Student: The target is an RND transporter from Burkholderiales.

Target sequence: MNFARPLARQLAGLMLGLGVAVAAAAQPVDGEVMRIDQEAGKITLKHGEIKNLDIPAMQMAFRVADPNWLKTLQVHDKVRFSADKVGGQFTITAIEVRK

Starting binder sequence: SLMAIMLVLELLKIGYEALKKYMKSGDGDALEKYISLARESVKVIIAARIKEDDFRRKAEEVAGGDEELYKIAMYTYDKAMELAQ

Structure prediction before any mutation:
């Protein structure tokens, strides 16, 4: 259990959701909305590890692929999202509110 | 070896400064620099077969009470061990 425990607690809440294999979303990541900047088309998420980008669990600002998504979100919403580099920018490519 | 551990920790100190720059200014190049240095650190950890206890002891010393730097160092070590399996 030693290897699972360091992963679980690294950077305040790394997730070991290996059972979720969503091919279209590649590696969906859980997060919480911390700030929304509709004018800049950006959102700040406190999120788990983003494996496809080698980003640890942290709080990070992203552009959104569709600015209209920001209209349906509120600070503290719990979300599940996918991210990638689009045009050199770290971009949310899919996002939904989770229960 | 101690030399490999100190190389890794130097790379991660530089990467941590870049990560802090990203957090202050949103400079995407700084985030890319962190990612690149973290990937290189993982390669060195695996290639040098760095032992966890030796690495942890030096990481604590180098971090000097900086909890975020220490967490980044141990996250990077754990990632290397995961990939080495």
């Amino acid at each position: 259990m030693n290897f699972a425990r360091p992963l679980a607690r690294q950077l305040a809440g790394l997730m070991l959701g290996l059972g979720v294999a969503v091919a279209a979303a590649a590696q969906p990541v859980d997060g919480e909305v911390m700030r929304i900047d509709q004018e800049a088309g950006k959102i700040t998420l406190k999120h788990g590890e983003i494996k496809n980008l080698d980003i640890p669990a942290m709080q990070m600002a992203f552009r959104v692929a569709d600015p209209n998504w920001l209209k349906t979100l509120q600070v503290h919403d719990k979300v599940r999202f996918s991210a990638d580099k689009v045009g050199g920018q770290f971009t949310i490519t899919a996002i939904e509110v989770r229960k | 070896s101690l030399m490999a551990i100190m190389l890794v920790l130097e790379l991660l100190k530089i990467g941590y400064e870049a990560l802090k720059k990203y957090m202050k200014s949103g400079d995407g190049d700084a985030l890319e620099k962190y990612i690149s240095l973290a990937r290189e650190s993982v390669k060195v950890i695996i290639a040098a077969r760095i032992k966890e206890d030796d690495f942890r002891r030096k990481a604590e010393e180098v971090a000097g009470g900086d909890e975020e730097l220490y967490k980044i160092a141990m996250y990077t070590y754990d990632k290397a061990m995961e990939l080495a399996q």

Tutor: Every structure and binding outcome here is a computational prediction, not an assay result.

Student: Briefly, what does Y75M in the binder do to binding?

Tutor: It impairs predicted binding, so the starting design stays. Y75, on helix 4, lies against target E49 and P56 and hydrogen-bonds to E49. With methionine, the binder cannot be placed reliably on the target. Losing the tyrosine's hydroxyl may be part of the cost in this design.

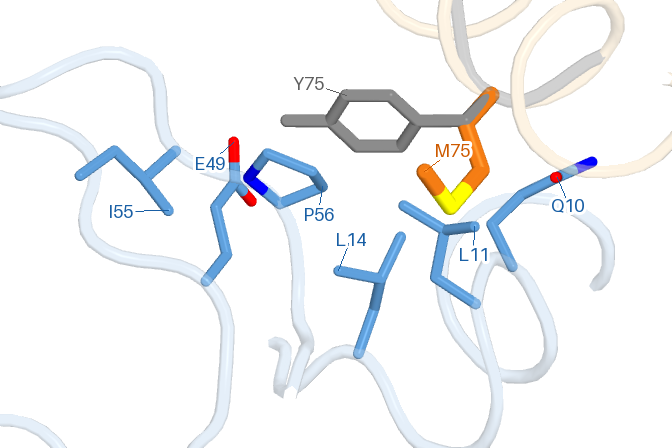
Y75M laid onto the earlier pose, with the old side chain gray, the new one orange and target residues, including E49, I55 and P56, blue. Only one of the repeated predictions is pictured each time, with dashes for its possible hydrogen bonds; some don't hold up in repeat predictions, and the text doesn't count them.

Student: How does A38Y look for binding?

Tutor: Very promising: predicted binding improves greatly. A38, on helix 2, has no steady partner, whereas tyrosine reaches target P56, and aromatic rings often sit well against proline. The pose also shifts. Binder M23 meets target Q59, and binder L31 and Y34 meet target M58. Binder L19 and E32 ease away from target M58 and K85 respectively, and Y75 loses its hydrogen bond to target E49. The gain may reflect both the ring and the repositioning. A38Y is carried forward.

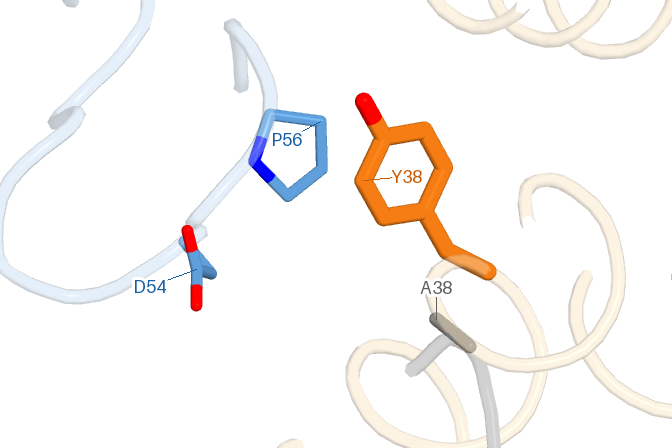
A38Y beside target D54 and P56.

Student: What's the binding verdict on L31V?

Tutor: Unfavorable, with much weaker binding predicted. L31, on helix 2, nestles against target M58 and F90. Valine only grazes M58, and binder R39 loses a hydrogen bond to the backbone of target D54. Valine is hydrophobic too, but probably too short to fill this spot.

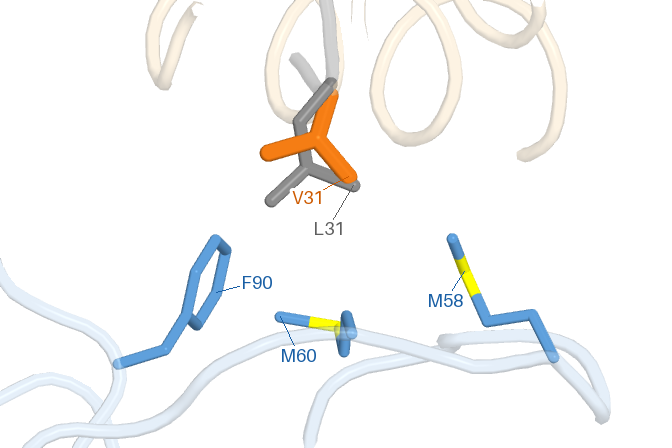
L31V with target M58, M60 and F90.

Student: Up, down or flat: binding after Y22V?

Tutor: Far down, in the prediction. Y22, on helix 1, rests on target M60 and hydrogen-bonds to the backbone of target A61. The valine variant finds no dependable pose, plausibly because it offers neither the broad ring nor the hydroxyl.

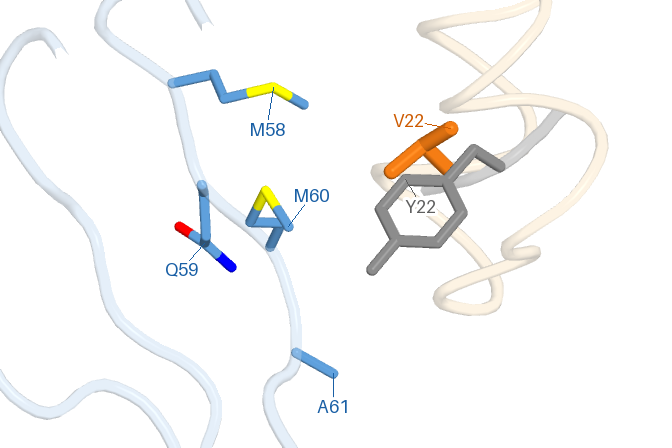
Y22V laid onto the earlier pose, near target M58, Q59, M60 and A61.

Student: How does R39Y stack up against the best design so far?

Tutor: Far behind it on computed binding. R39, on helix 2, lies along target D54 and hydrogen-bonds to the backbone of target L53 and D54. No convincing complex emerges with tyrosine. A stiff ring presumably cannot replace a flexible, positive side chain that donates hydrogen bonds to this acidic loop.

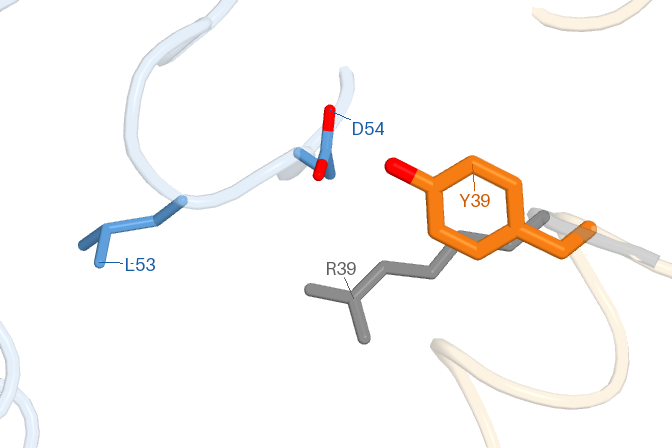
R39Y beside target L53 and D54.

Student: In brief, L19I and binding?

Tutor: It severely impairs predicted binding. L19, on helix 1, only brushes target M58, yet isoleucine leaves the binder's placement uncertain. So slight a contact does not explain so large a loss.

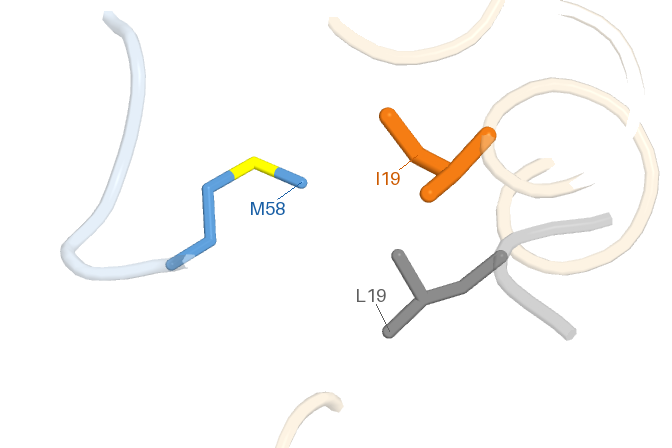
L19I near target M58.

Student: How does binding look with I35L?

Tutor: Promising: modelled binding improves. I35, on helix 2, touches target I55 and F90, and leucine keeps those partners while adding target P56. The side chains are the same size, so moving the branch farther from the backbone seems to fit this hydrophobic surface better. The best design so far now carries I35L+A38Y.

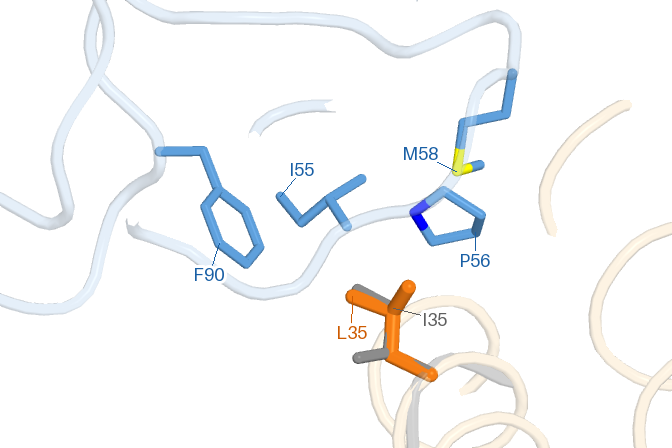
I35L with target I55, P56, M58 and F90, the old binder laid onto the new pose.

Student: What's the verdict on L31F?

Tutor: Unfavorable: far weaker binding is expected. Binder L31 now sits against target M58, M60 and F90, and phenylalanine yields no trustworthy pose. Taken with valine, this suggests that the site needs a particular size and shape as well as hydrophobicity.

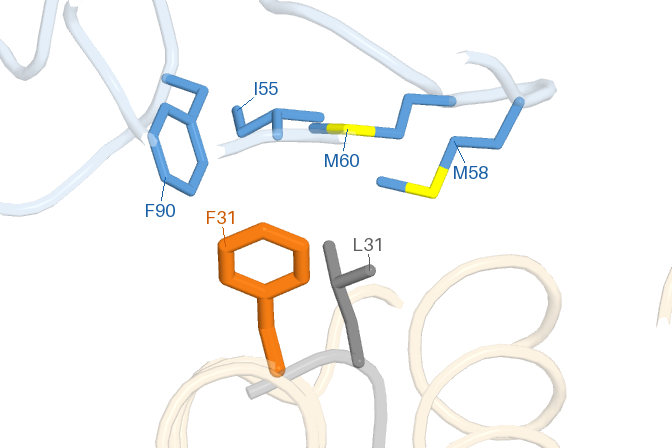
L31F among target I55, M58, M60 and F90.

Student: Is binding up, down or flat after L35F?

Tutor: Sharply down, as modelled. Binder L35 fits against target I55, P56 and F90, while the phenylalanine variant has no reliable placement. The rigid ring may be too bulky for the space leucine occupies.

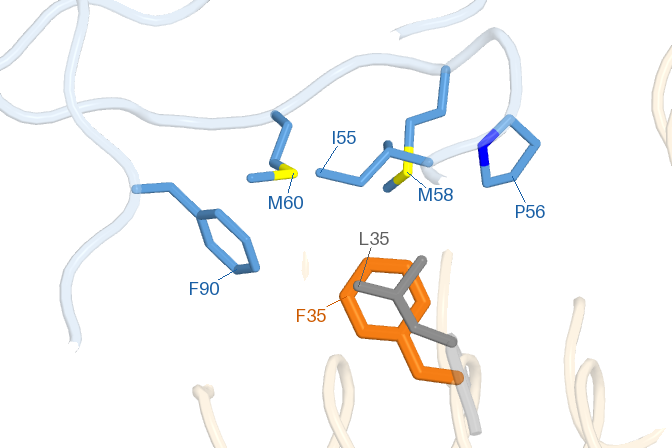
L35F among target I55, P56, M58, M60 and F90.

Student: How does L19K compare with the best design so far?

Tutor: It comes out ahead on predicted binding. Leucine skims target M58, and lysine makes no lasting contact with the target, so the contacts don't account for the gain. L19K is kept, giving L19K+I35L+A38Y.

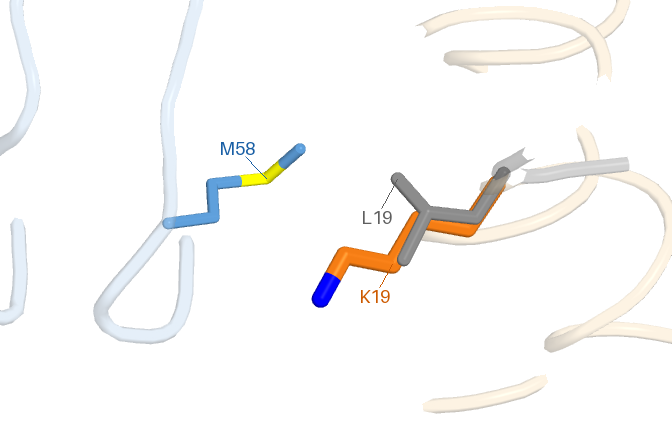
L19K near target M58.

Student: Briefly, what does Y75M do to binding in this design?

Tutor: It has no real predicted effect, so Y75 stays. The tyrosine now touches target P56 and A57 and hydrogen-bonds to the A57 backbone, while methionine retains only P56. The same substitution hurts in the first step, where tyrosine bonds to target E49, so its cost appears to depend on the surrounding design and pose.

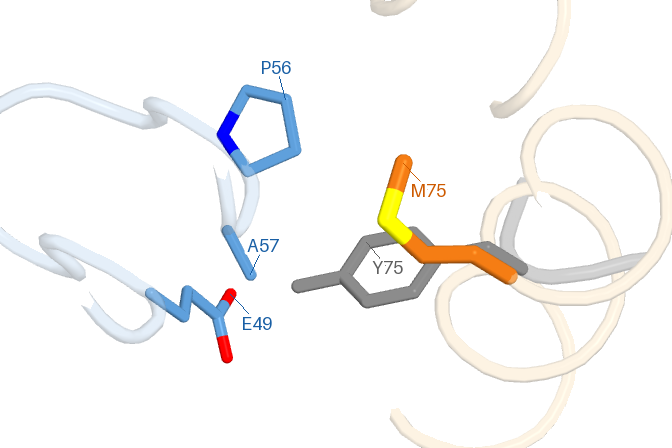
Y75M with target E49, P56 and A57.

Student: And how does Y75Q look?

Tutor: Unremarkable, with computed binding about unchanged. Glutamine keeps the contact with target P56 and the hydrogen bond to the backbone of target A57, and binder K19 picks up target M58. The ring seems dispensable here, but with nothing gained overall, Y75 remains.

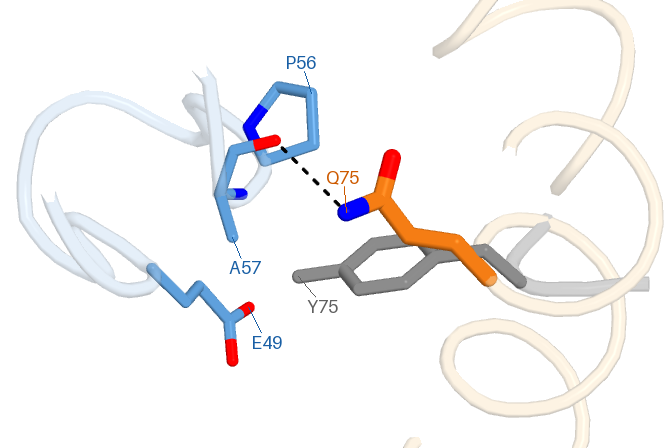
Y75Q with target E49, P56 and A57.

Student: What's the binding verdict on K79L?

Tutor: Unfavorable: predicted binding is much weaker. K79, on helix 4, lies against target E49 and forms a salt bridge with it. With leucine, no pose is convincing. The likely reason is that a neutral, oily side chain cannot pair with the glutamate's negative charge.

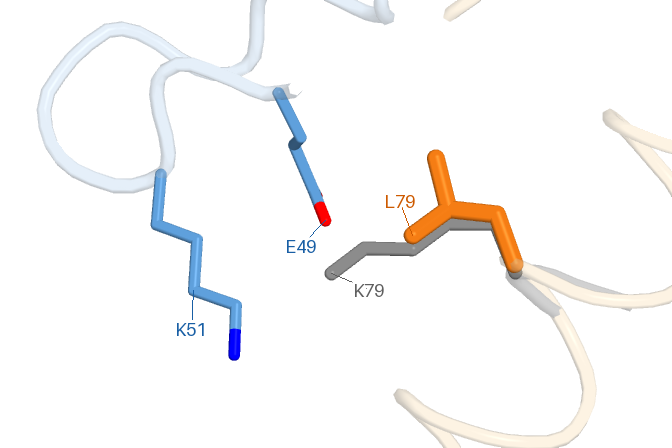
K79L laid onto the earlier pose, beside target E49 and K51.

Student: Up, down or flat for L31F, now that the binder has K19?

Tutor: Predicted binding is far down again. This time phenylalanine does settle against target M58, M60 and F90, as leucine does, but binder E32 loses touch with target F90. The larger ring may disturb the fit nearby. Touching the same residues does not guarantee fitting them equally well.

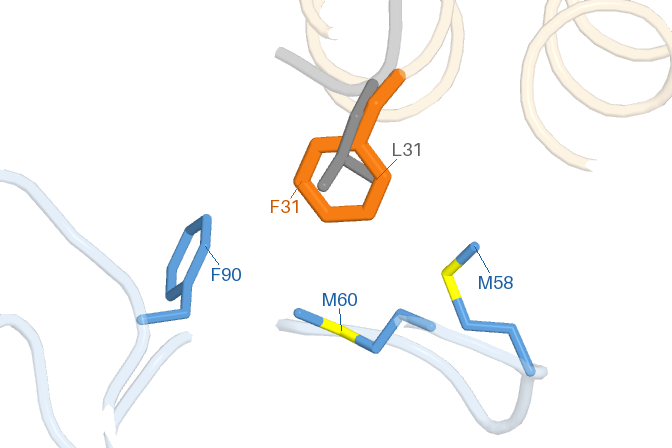
L31F with target M58, M60 and F90.

Student: Where does Y38Q stand against the best design so far?

Tutor: Far behind in modelled binding. Binder Y38 leans on target P56, which glutamine hardly reaches. Binder Y75 also gives up its contact and backbone hydrogen bond with target A57, bonding to target E49 instead. Since alanine and glutamine both fare much worse than tyrosine, a broad ring against the proline probably matters.

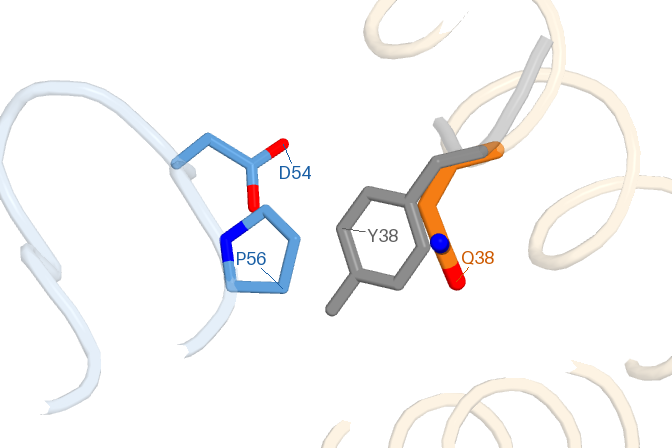
Y38Q beside target D54 and P56.

Student: In short, M23D and binding?

Tutor: No appreciable effect is predicted. M23, on helix 1, touches target Q59, while aspartate has no stable partner. That contact apparently contributes little, and M23 stays.

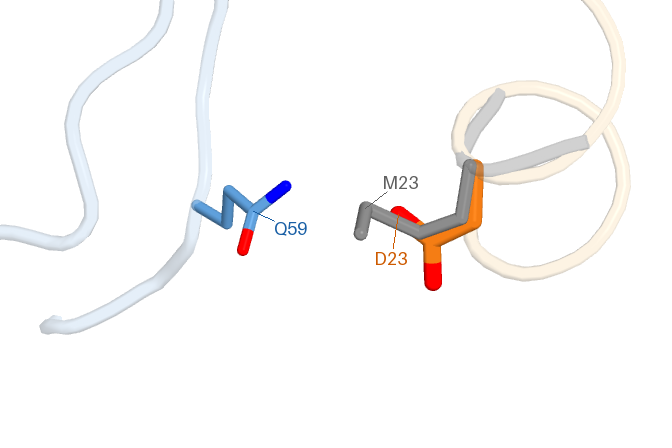
M23D near target Q59.

Student: How does L35M look for binding?

Tutor: Poor: expected binding deteriorates greatly. Methionine keeps leucine's contacts with target I55 and F90 but misses P56, and binder E32 comes away from target F90. Isoleucine also misses P56, which supports the idea that leucine's shape is especially well matched here.

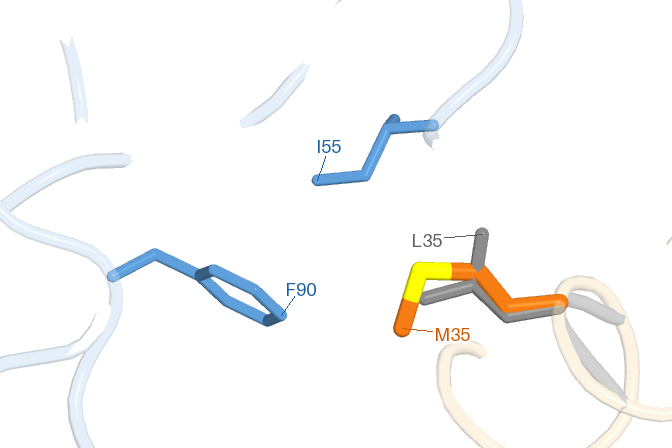
L35M with target I55 and F90, the old binder laid onto the new pose.

Student: What's the verdict on Y22E?

Tutor: Unfavorable, with far weaker computed binding. Binder Y22 covers target M58 and M60 and bonds to the backbone of target A61, and glutamate holds none of these. The pose shifts: binder K19 meets target M58, R39 no longer lies along target D54, and Y75 loses its hydrogen bond to target A57. Binder E82 moves away from the like charge of target E49, but any relief seems insufficient. As with valine, the missing ring and hydroxyl are the likely cause.

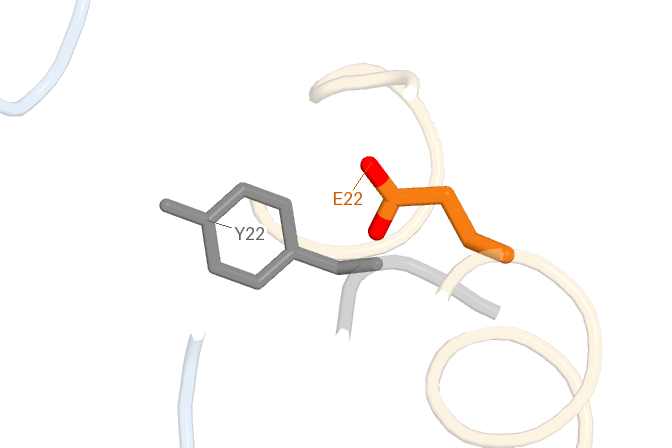
Y22E, with the old binder laid onto the new pose and no target residue close enough to draw.

Student: Up, down or flat: binding after M23Y?

Tutor: Flat, by prediction. Tyrosine keeps methionine's contact with target Q59 and adds a hydrogen bond to its backbone. Neither removing the contact nor adding to it changes much, so this position looks tolerant. M23 is retained.

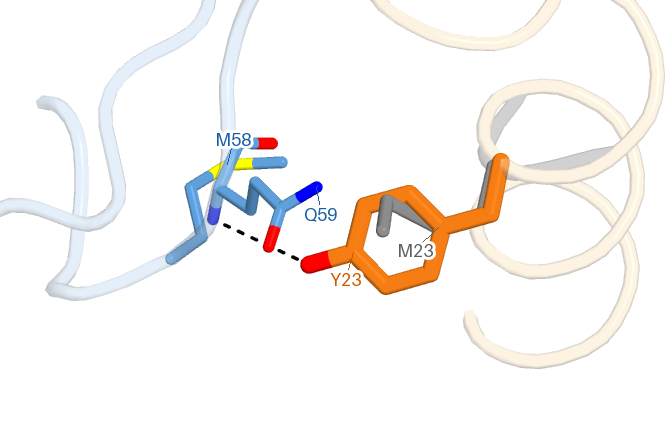
M23Y beside target M58 and Q59.

Student: Which design ranks highest overall?

Tutor: The one carrying L19K+I35L+A38Y. It is predicted to bind far better than the start, and its interface is modelled with confidence.

Its sequence is: SLMAIMLVLELLKIGYEAKKKYMKSGDGDALEKYLSLYRESVKVIIAARIKEDDFRRKAEEVAGGDEELYKIAMYTYDKAMELAQ

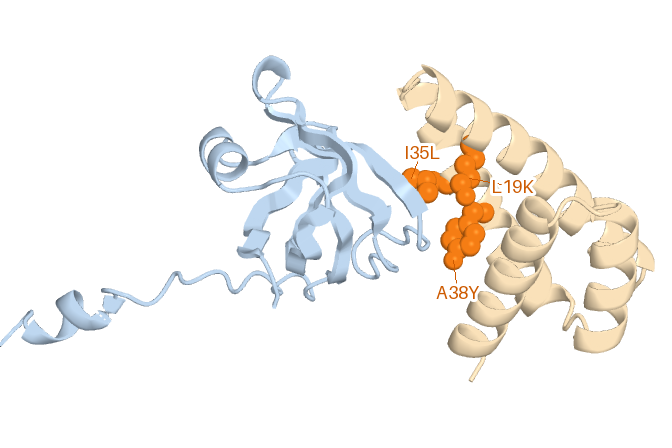
The whole final complex, with the target pale blue, the binder pale orange and the side chains that differ from the start as orange spheres.

Student: So what does this target want from a binder?

Tutor: The predictions favor a closely fitted hydrophobic face over target I55, P56, M58, M60 and F90. On the binder's helix 2, that means leucine at 31 and 35 and tyrosine at 38, against target P56. On helix 1, they favor tyrosine at 22, which covers the target's methionines and hydrogen-bonds to its backbone.

Around that face, they favor positive side chains near the target's acidic loop residues: binder R39 at target D54 and the adjoining backbone, and binder K79 at target E49. Binder Y34 also touches target P56 and M58, and binder E32 and E82 form salt bridges with target K85 and K51 respectively, though no step tests those positions.

There is more freedom at binder position 23 and, in the final design, at 75. At 19, lysine is favored over leucine and isoleucine is disfavored, for reasons the contacts leave open. The predictions argue against valine or phenylalanine at 31, against isoleucine and especially methionine or phenylalanine at 35, against removing the rings at 22 and 38, and against trading R39 for tyrosine or K79 for leucine.